The starting design is a 63-residue minibinder that rests two helices and a long loop against a largely helical surface of its target, a core-binding (CB) domain-containing protein from Aeromonas. Every structure and outcome described here is computed, and none is measured.

Target sequence: MAELFYFDKGVFDQLPPVERTKFRALLKTNMIPNGRPFFLDDNGLPEQILDGFCKYLLCPQRASIQTWKTYANQVSIFIRFMTAQGKSWQQATGNKM

Starting binder sequence: MSRRALRRLRARRAFARRAGLSRRQAREFFRSLLRDGEPQPDDDGEPATITPEEIEEVVEGLE

Predicted complex (target, then binder):
């Protein structure tokens, strides 16, 4: 369902301009470094809630791409943990906001 | 405990609360990080790996 990806500027620059603008808006940044982890939803757009989970774990500070990748991997493990419990991560988060 | 360790404890509690994890679920999830991953050290020198002691501290602070 949600899949973890790492930003590649070369691939990104091949996207139509409208999709690039949407992508930046959903990640809330105009400059995305190569290797920045992100998740895609079922429509192929950045999943903002999962990006927010990574940012919770980063604890607002200067973080390297390696640190982001570590926490993004932990969010991937969380998704699998919820699936193993017969739940989706959306059920755990969307009802409690 | 260090300031970085305290910050990490609070971040993990915030994550568990945001994710809606019970104490039991949070314990099991963080234990799975021990088993399923060997996390890379982060660039600010702080280990990303949670320890068994840290897991119990996270769980202790959950409601």
């Amino acid at each position: 369902m949600a899949e973890l990806f790492y930003f590649d500027k070369g691939v990104f620059d091949q996207l139509p301009p409208v999709e690039r603008t949407k992508f930046r808006a959903l990640l809330k940044t105009n400059m995305i470094p190569n290797g920045r982890p992100f998740f895609l939803d079922d429509n192929g757009l950045p999943e903002q809630i999962l990006d927010g989970f990574c940012k919770y774990l980063l604890c607002p500070q200067r973080a390297s791409i390696q640190t982001w990748k570590t926490y993004a991997n932990q969010v991937s493990i969380f998704i699998r943990f919820m699936t193993a419990q017969g739940k989706s991560w959306q059920q755990a988060t969307g009802n409690k906001m | 405990m260090s300031r970085r360790a305290l910050r990490r404890l609070r971040a993990r509690r915030a994550f568990a609360r945001r994710a809606g994890l019970s104490r039991r679920q949070a314990r099991e999830f963080f234990r799975s990080l021990l088993r399923d991953g060997e996390p890379q050290p982060d660039d600010d020198g702080e280990p990303a790996t949670i320890t068994p002691e840290e897991i119990e501290e996270v769980v202790e602070g959950l409601e």

On the binder's first helix, F15, R18 and A19 lie against a patch formed by target F53, Y56, L57 and F78. On the second, E28, F29 and L33 cover target Q74, I77, F78 and F81. Binder loop residues D42, D43 and D44 reach target T67, S64 and Q61, respectively. Each variant carries substitutions in the binder and is compared with the baseline, the best design up to that point.

The first variant combines A14L, at a helical alanine that contacts target Y56, with Q40N, at a loop glutamine that grazes target T70. Predicted affinity falls. The model cannot place the binder with confidence. Leucine may be too bulky beside Y56, but its effect cannot be separated from that of the shorter loop side chain.

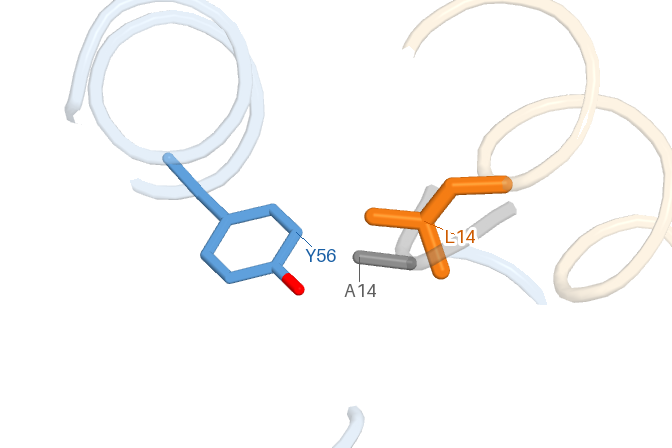
A14L beside target Y56, with the old side chain in gray, the new one in orange and the target residue in blue. These views use one predicted model apiece and draw its polar contacts as dashes; the description keeps to bonds found in a majority of the models.

A19Y puts an aromatic ring in place of a first-helix methyl group that touches target F53 and F78. The substitution is predicted to impair binding severely. No reliable pose emerges, and a likely explanation is that tyrosine does not fit where the helix approaches these two rings.

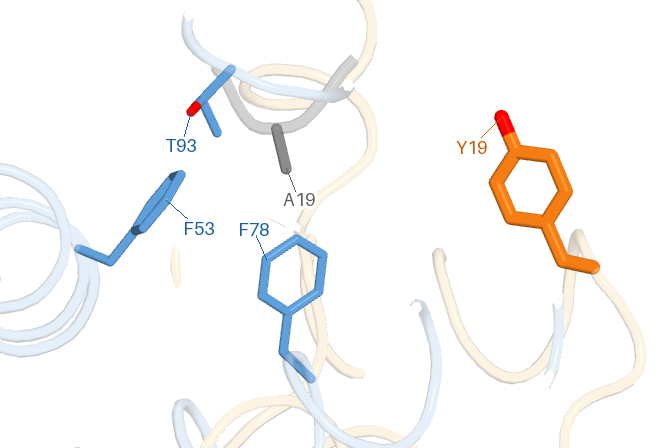
A19Y, overlaid on the baseline pose, with target F53, F78 and T93.

D42E lengthens an acidic loop side chain that lies against target T67. The calculation strongly disfavors it and gives no dependable binding geometry. Since the charge is unchanged, the loop may rely on the shorter reach or backbone preferences of aspartate.

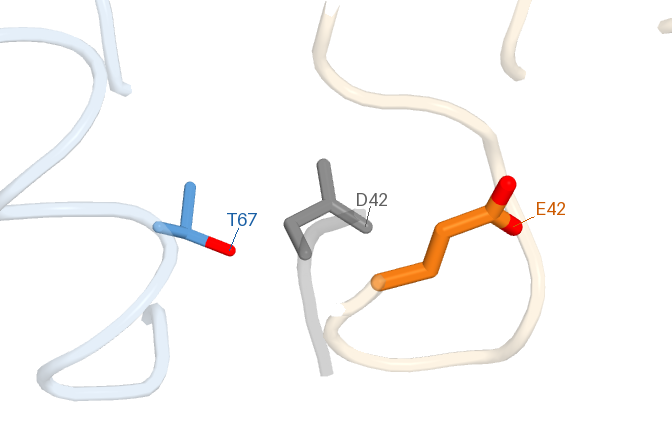
D42E next to target T67.

In the next variant, R18T replaces an arginine resting on target F53 and Y56, and P39I replaces a loop proline with no lasting target contact. Predicted affinity drops sharply, and the pose is uncertain. Threonine probably cannot cover the rings as a long side chain does, and losing proline may loosen the loop, but neither substitution is isolated.

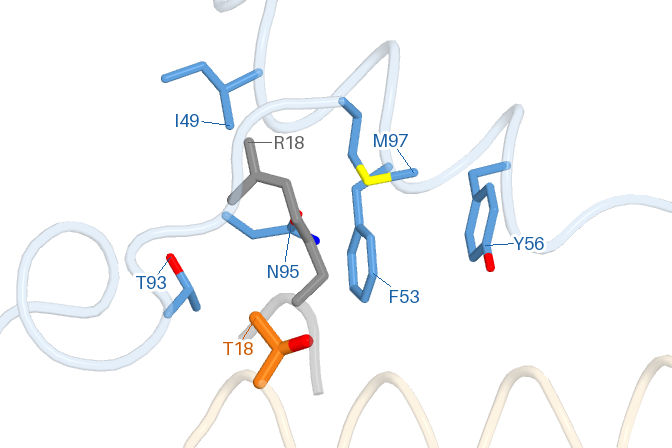
R18T with nearby target residues, including F53, Y56 and M97.

F29Y adds a hydroxyl to the second-helix ring that contacts target I77, F78 and F81. It comes with G37A, at a loop position without a steady partner on the target. Together they are predicted to improve binding greatly, and both enter the baseline. Binder Y29 keeps the ring's contacts and adds a hydrogen bond to the backbone of target Q74, while binder A37 makes no persistent contact and binder A48 loses its contact with target T70. The new bond plausibly anchors the ring, although alanine could also contribute by stiffening the loop.

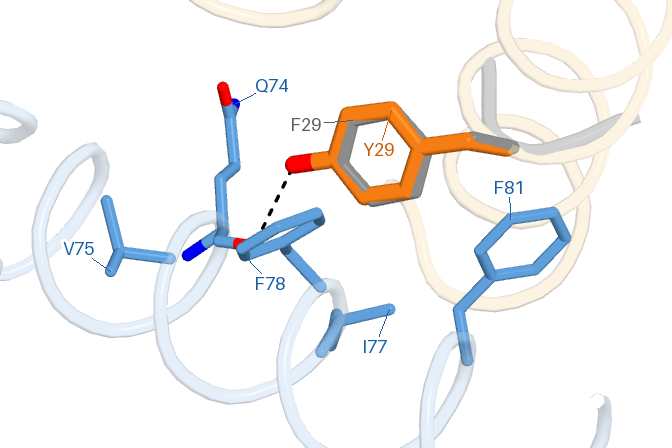
F29Y among target Q74, V75, I77, F78 and F81.

Q25Y and D42Y introduce tyrosines where a second-helix glutamine meets target F81 and the loop aspartate meets target T67. The pair is predicted to be very harmful, leaving no trustworthy model of the complex. Either ring may be too large for its site, which at binder position 42 would agree with the result for D42E.

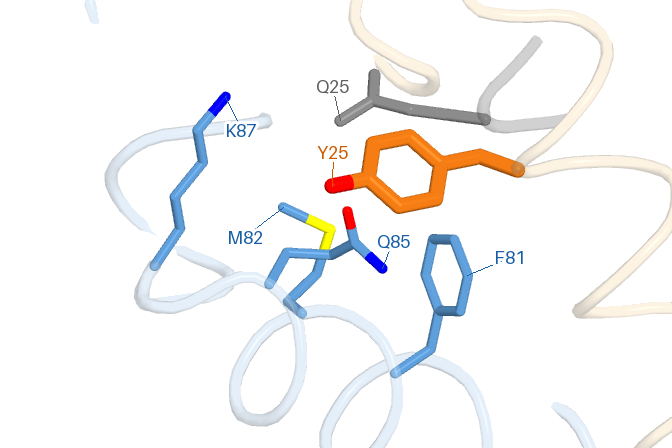
Q25Y, overlaid on the baseline pose, with target F81, M82, Q85 and K87.

A19E places a carboxylate at the alanine that, in this baseline, touches target F78. The modelled interface deteriorates badly, and no clear pose remains. Glutamate adds both bulk and a charge that is probably costly to bury against an aromatic surface.

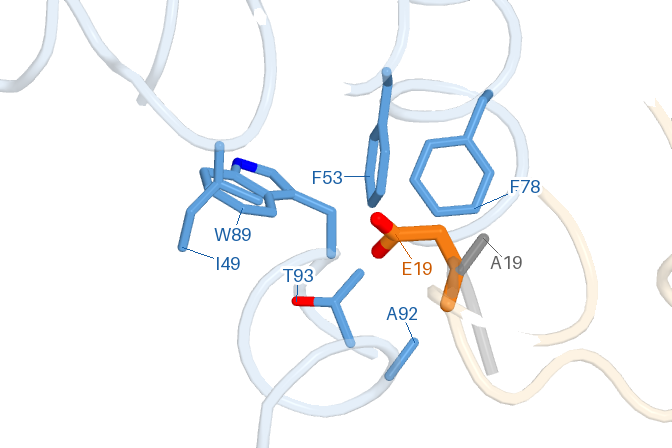
A19E, overlaid on the baseline pose, with target residues including F53, F78 and W89.

F15S removes the ring that contacts target F53, L57 and F78, while D43E extends an aspartate that lies against target A63 and S64 and hydrogen-bonds to the serine's side chain and backbone. This variant is strongly disfavored by the calculation and cannot be positioned reliably. Lost hydrophobic burial, disturbed hydrogen bonds or both could be responsible.

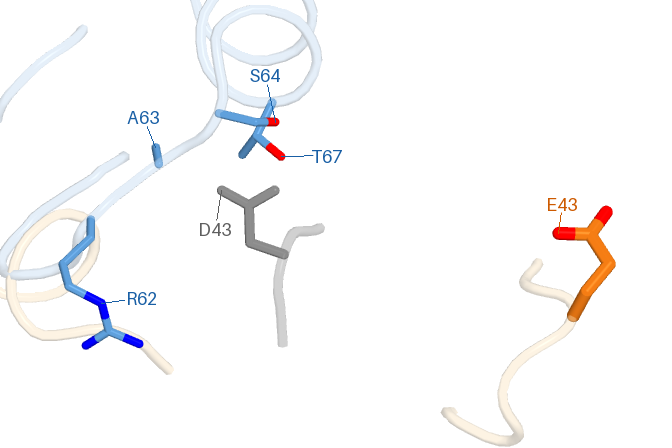
D43E, overlaid on the baseline pose, with target R62, A63, S64 and T67.

Q25L exchanges the glutamine beside target F81 for a nonpolar residue of similar size. Predicted affinity falls steeply, with no credible pose to inspect. Although leucine often suits an aromatic neighbor, this site may need the polar amide, which the variant containing Q25Y also lacks.

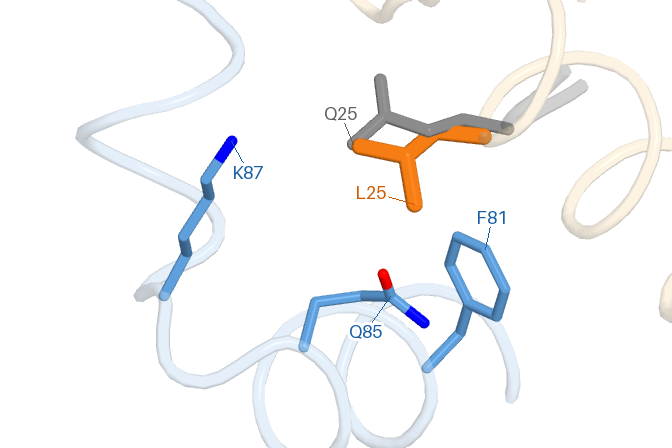
Q25L, overlaid on the baseline pose, with target F81, Q85 and K87.

A48E alters a loop alanine that now sits against target Y71 and hydrogen-bonds through its backbone to target Q74. It is predicted to impair binding. The glutamate only brushes target T67, Y71 and Q74, and the hydrogen bond is gone, suggesting that a larger, charged side chain keeps the loop from settling closely.

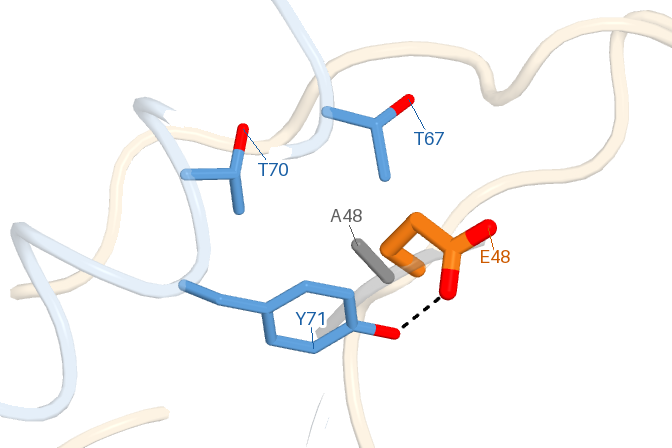
A48E near target T67, T70 and Y71.

F15E and Q25E put acids in place of the phenylalanine on target F53, L57 and F78 and the glutamine on target F81. A large loss of predicted affinity follows, and the binder's placement is unresolved. A charge in the hydrophobic patch is a likely cause, though Q25E may share the responsibility.

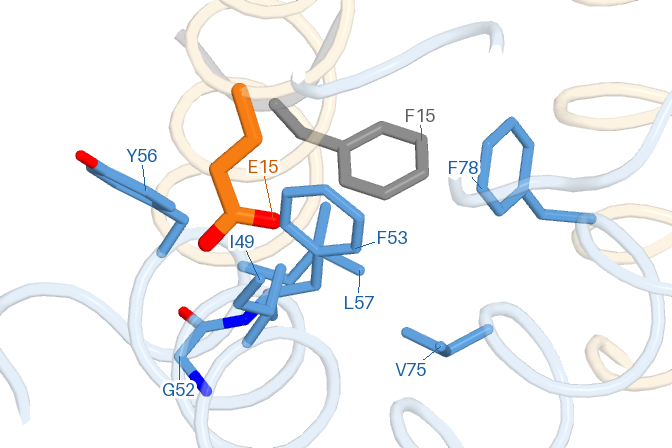
F15E, overlaid on the baseline pose, with target residues including F53, L57 and F78.

A11S adds a hydroxyl to a first-helix alanine touching target L57, and S32V replaces a second-helix serine that skims target I77. The combination is predicted to be highly harmful and yields no convincing pose. Serine may be too polar beside the leucine, or the branched valine may suit its helix poorly.

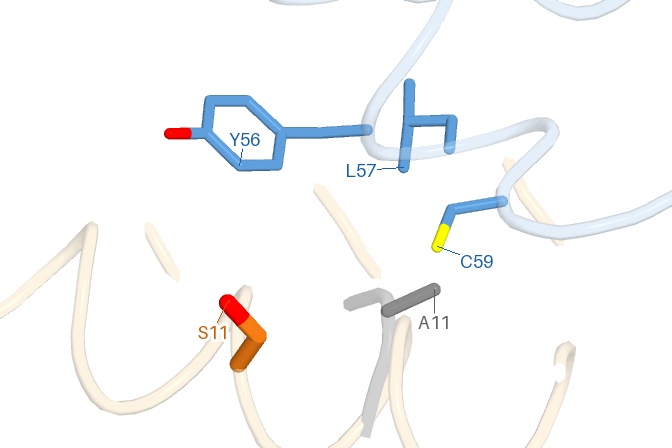
A11S, overlaid on the baseline pose, with target Y56, L57 and C59.

I50P changes a loop isoleucine that has no consistent contact with the target. Predicted affinity rises, and the substitution joins F29Y and G37A in the baseline. The proline makes no steady contact either, so contacts do not explain the gain. It may restrict the loop to a shape suited to the interface.

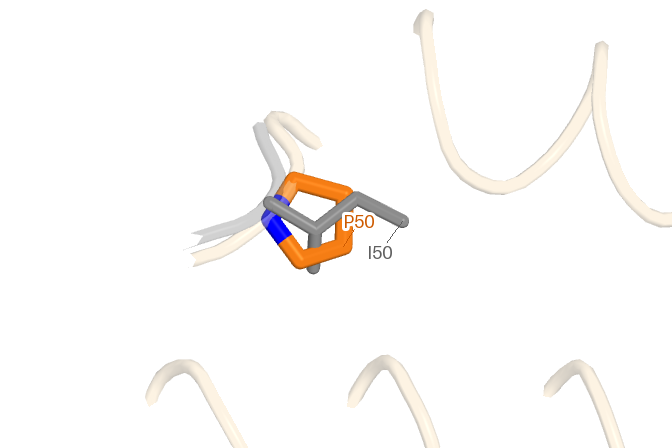
I50P, with no target residue close enough to be drawn.

F15M and A19V change two first-helix residues while keeping them hydrophobic. Both original side chains contact target F53 and F78, and the phenylalanine also meets target L57. The modelled interface deteriorates greatly, with no secure pose. Shape appears to matter here as well as hydrophobicity, although the two effects cannot be told apart.

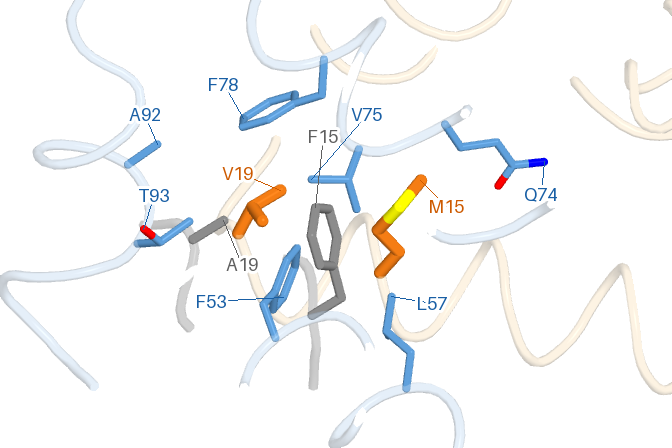
F15M and A19V with target residues including F53, L57 and F78.

A19E is now made in the baseline containing I50P, where the alanine touches target F53 and F78. It is again predicted to be very harmful. The pose is undefined, and the altered loop apparently does nothing to offset a bulky, charged group at this site.

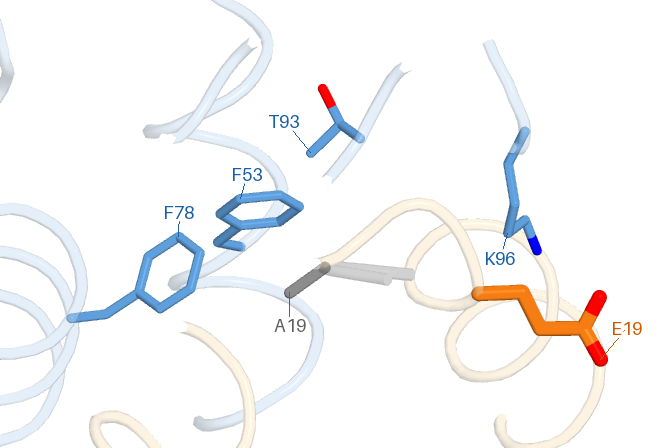
A19E, overlaid on the baseline pose, with target F53, F78, T93 and K96.

R18M swaps the arginine lying on target F53 and Y56 for a long, uncharged side chain. The calculation disfavors it by a wide margin. Yet methionine keeps both contacts and adds target M97, and binder A48 regains target T70, so the contacts do not account for the loss. Arginine's charge or flat guanidinium group, also absent in R18T, may be what matters.

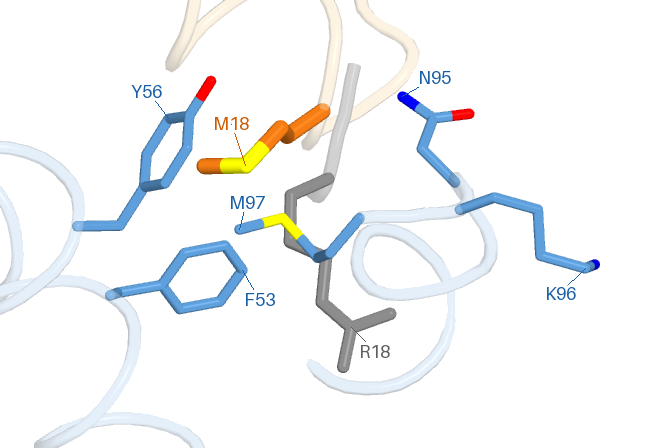
R18M with target F53, Y56, N95, K96 and M97.

A37H enlarges a loop alanine that, in this baseline, lightly touches target N73 and I77. It is predicted to be harmless but no real help, and the baseline keeps alanine. Histidine hydrogen-bonds to N73 and rests against I77, gains that may be offset by the cost of ordering and desolvating the side chain.

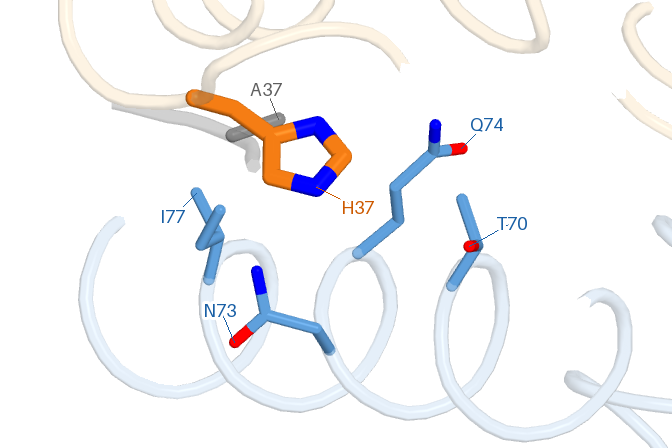
A37H with target T70, N73, Q74 and I77.

A19L places a larger aliphatic group at the alanine facing target F53 and F78. Predicted affinity falls far below the baseline, and no well-defined pose results. Taken with the tyrosine, glutamate and valine variants, this suggests a limit on size at this position, whatever the polarity.

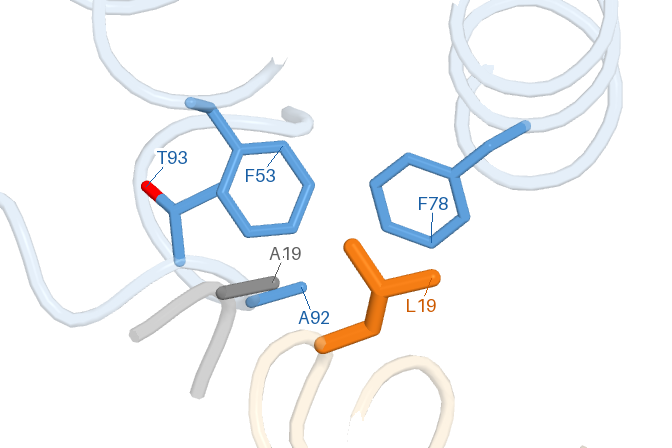
A19L with target F53, F78, A92 and T93.

The best design overall carries F29Y, G37A and I50P. It is predicted to bind far better than the starting design, and its interface is modelled with confidence.

Final binder sequence: MSRRALRRLRARRAFARRAGLSRRQAREYFRSLLRDAEPQPDDDGEPATPTPEEIEEVVEGLE

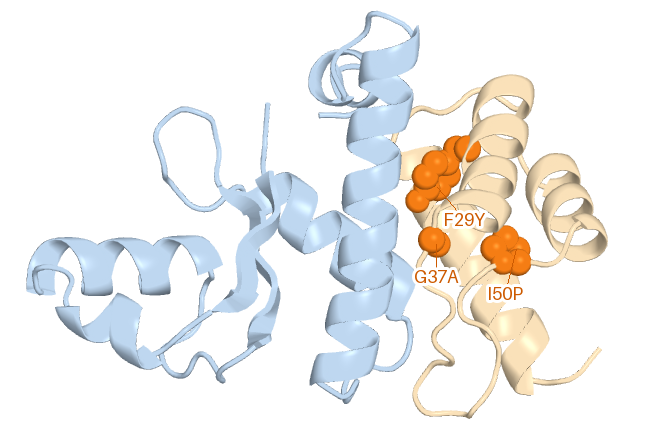
The final complex, with the target in pale blue, the binder in pale orange and the side chains that differ from the start as orange spheres.

The predictions favor a binder that fits closely over the target's aromatic surface. On the binder's first helix, this means phenylalanine at 15 against target F53, L57 and F78, arginine at 18 over target F53 and Y56, and a residue as small as alanine at 19. On the second helix, the favored design has tyrosine at 29, covering target I77, F78 and F81 while bonding to the backbone of Q74, though its benefit is seen only together with G37A. Glutamine is preferred at 25, where in the final model it touches target F81 and hydrogen-bonds to target Q85.

In the binder's loop, the calculation favors aspartate at 42, alanine at 48 near target Y71 and Q74, and proline at 50, while position 37 accepts alanine or histidine. Binder D43 supplies hydrogen bonds to target S64 and T67 in the final model. The predictions argue against added bulk at 19, longer side chains at 42, glutamate at 48, and nonpolar replacements at 18 or 25. Replacing binder F15 or enlarging A11 or A14 is also disfavored, although that evidence comes only from paired substitutions.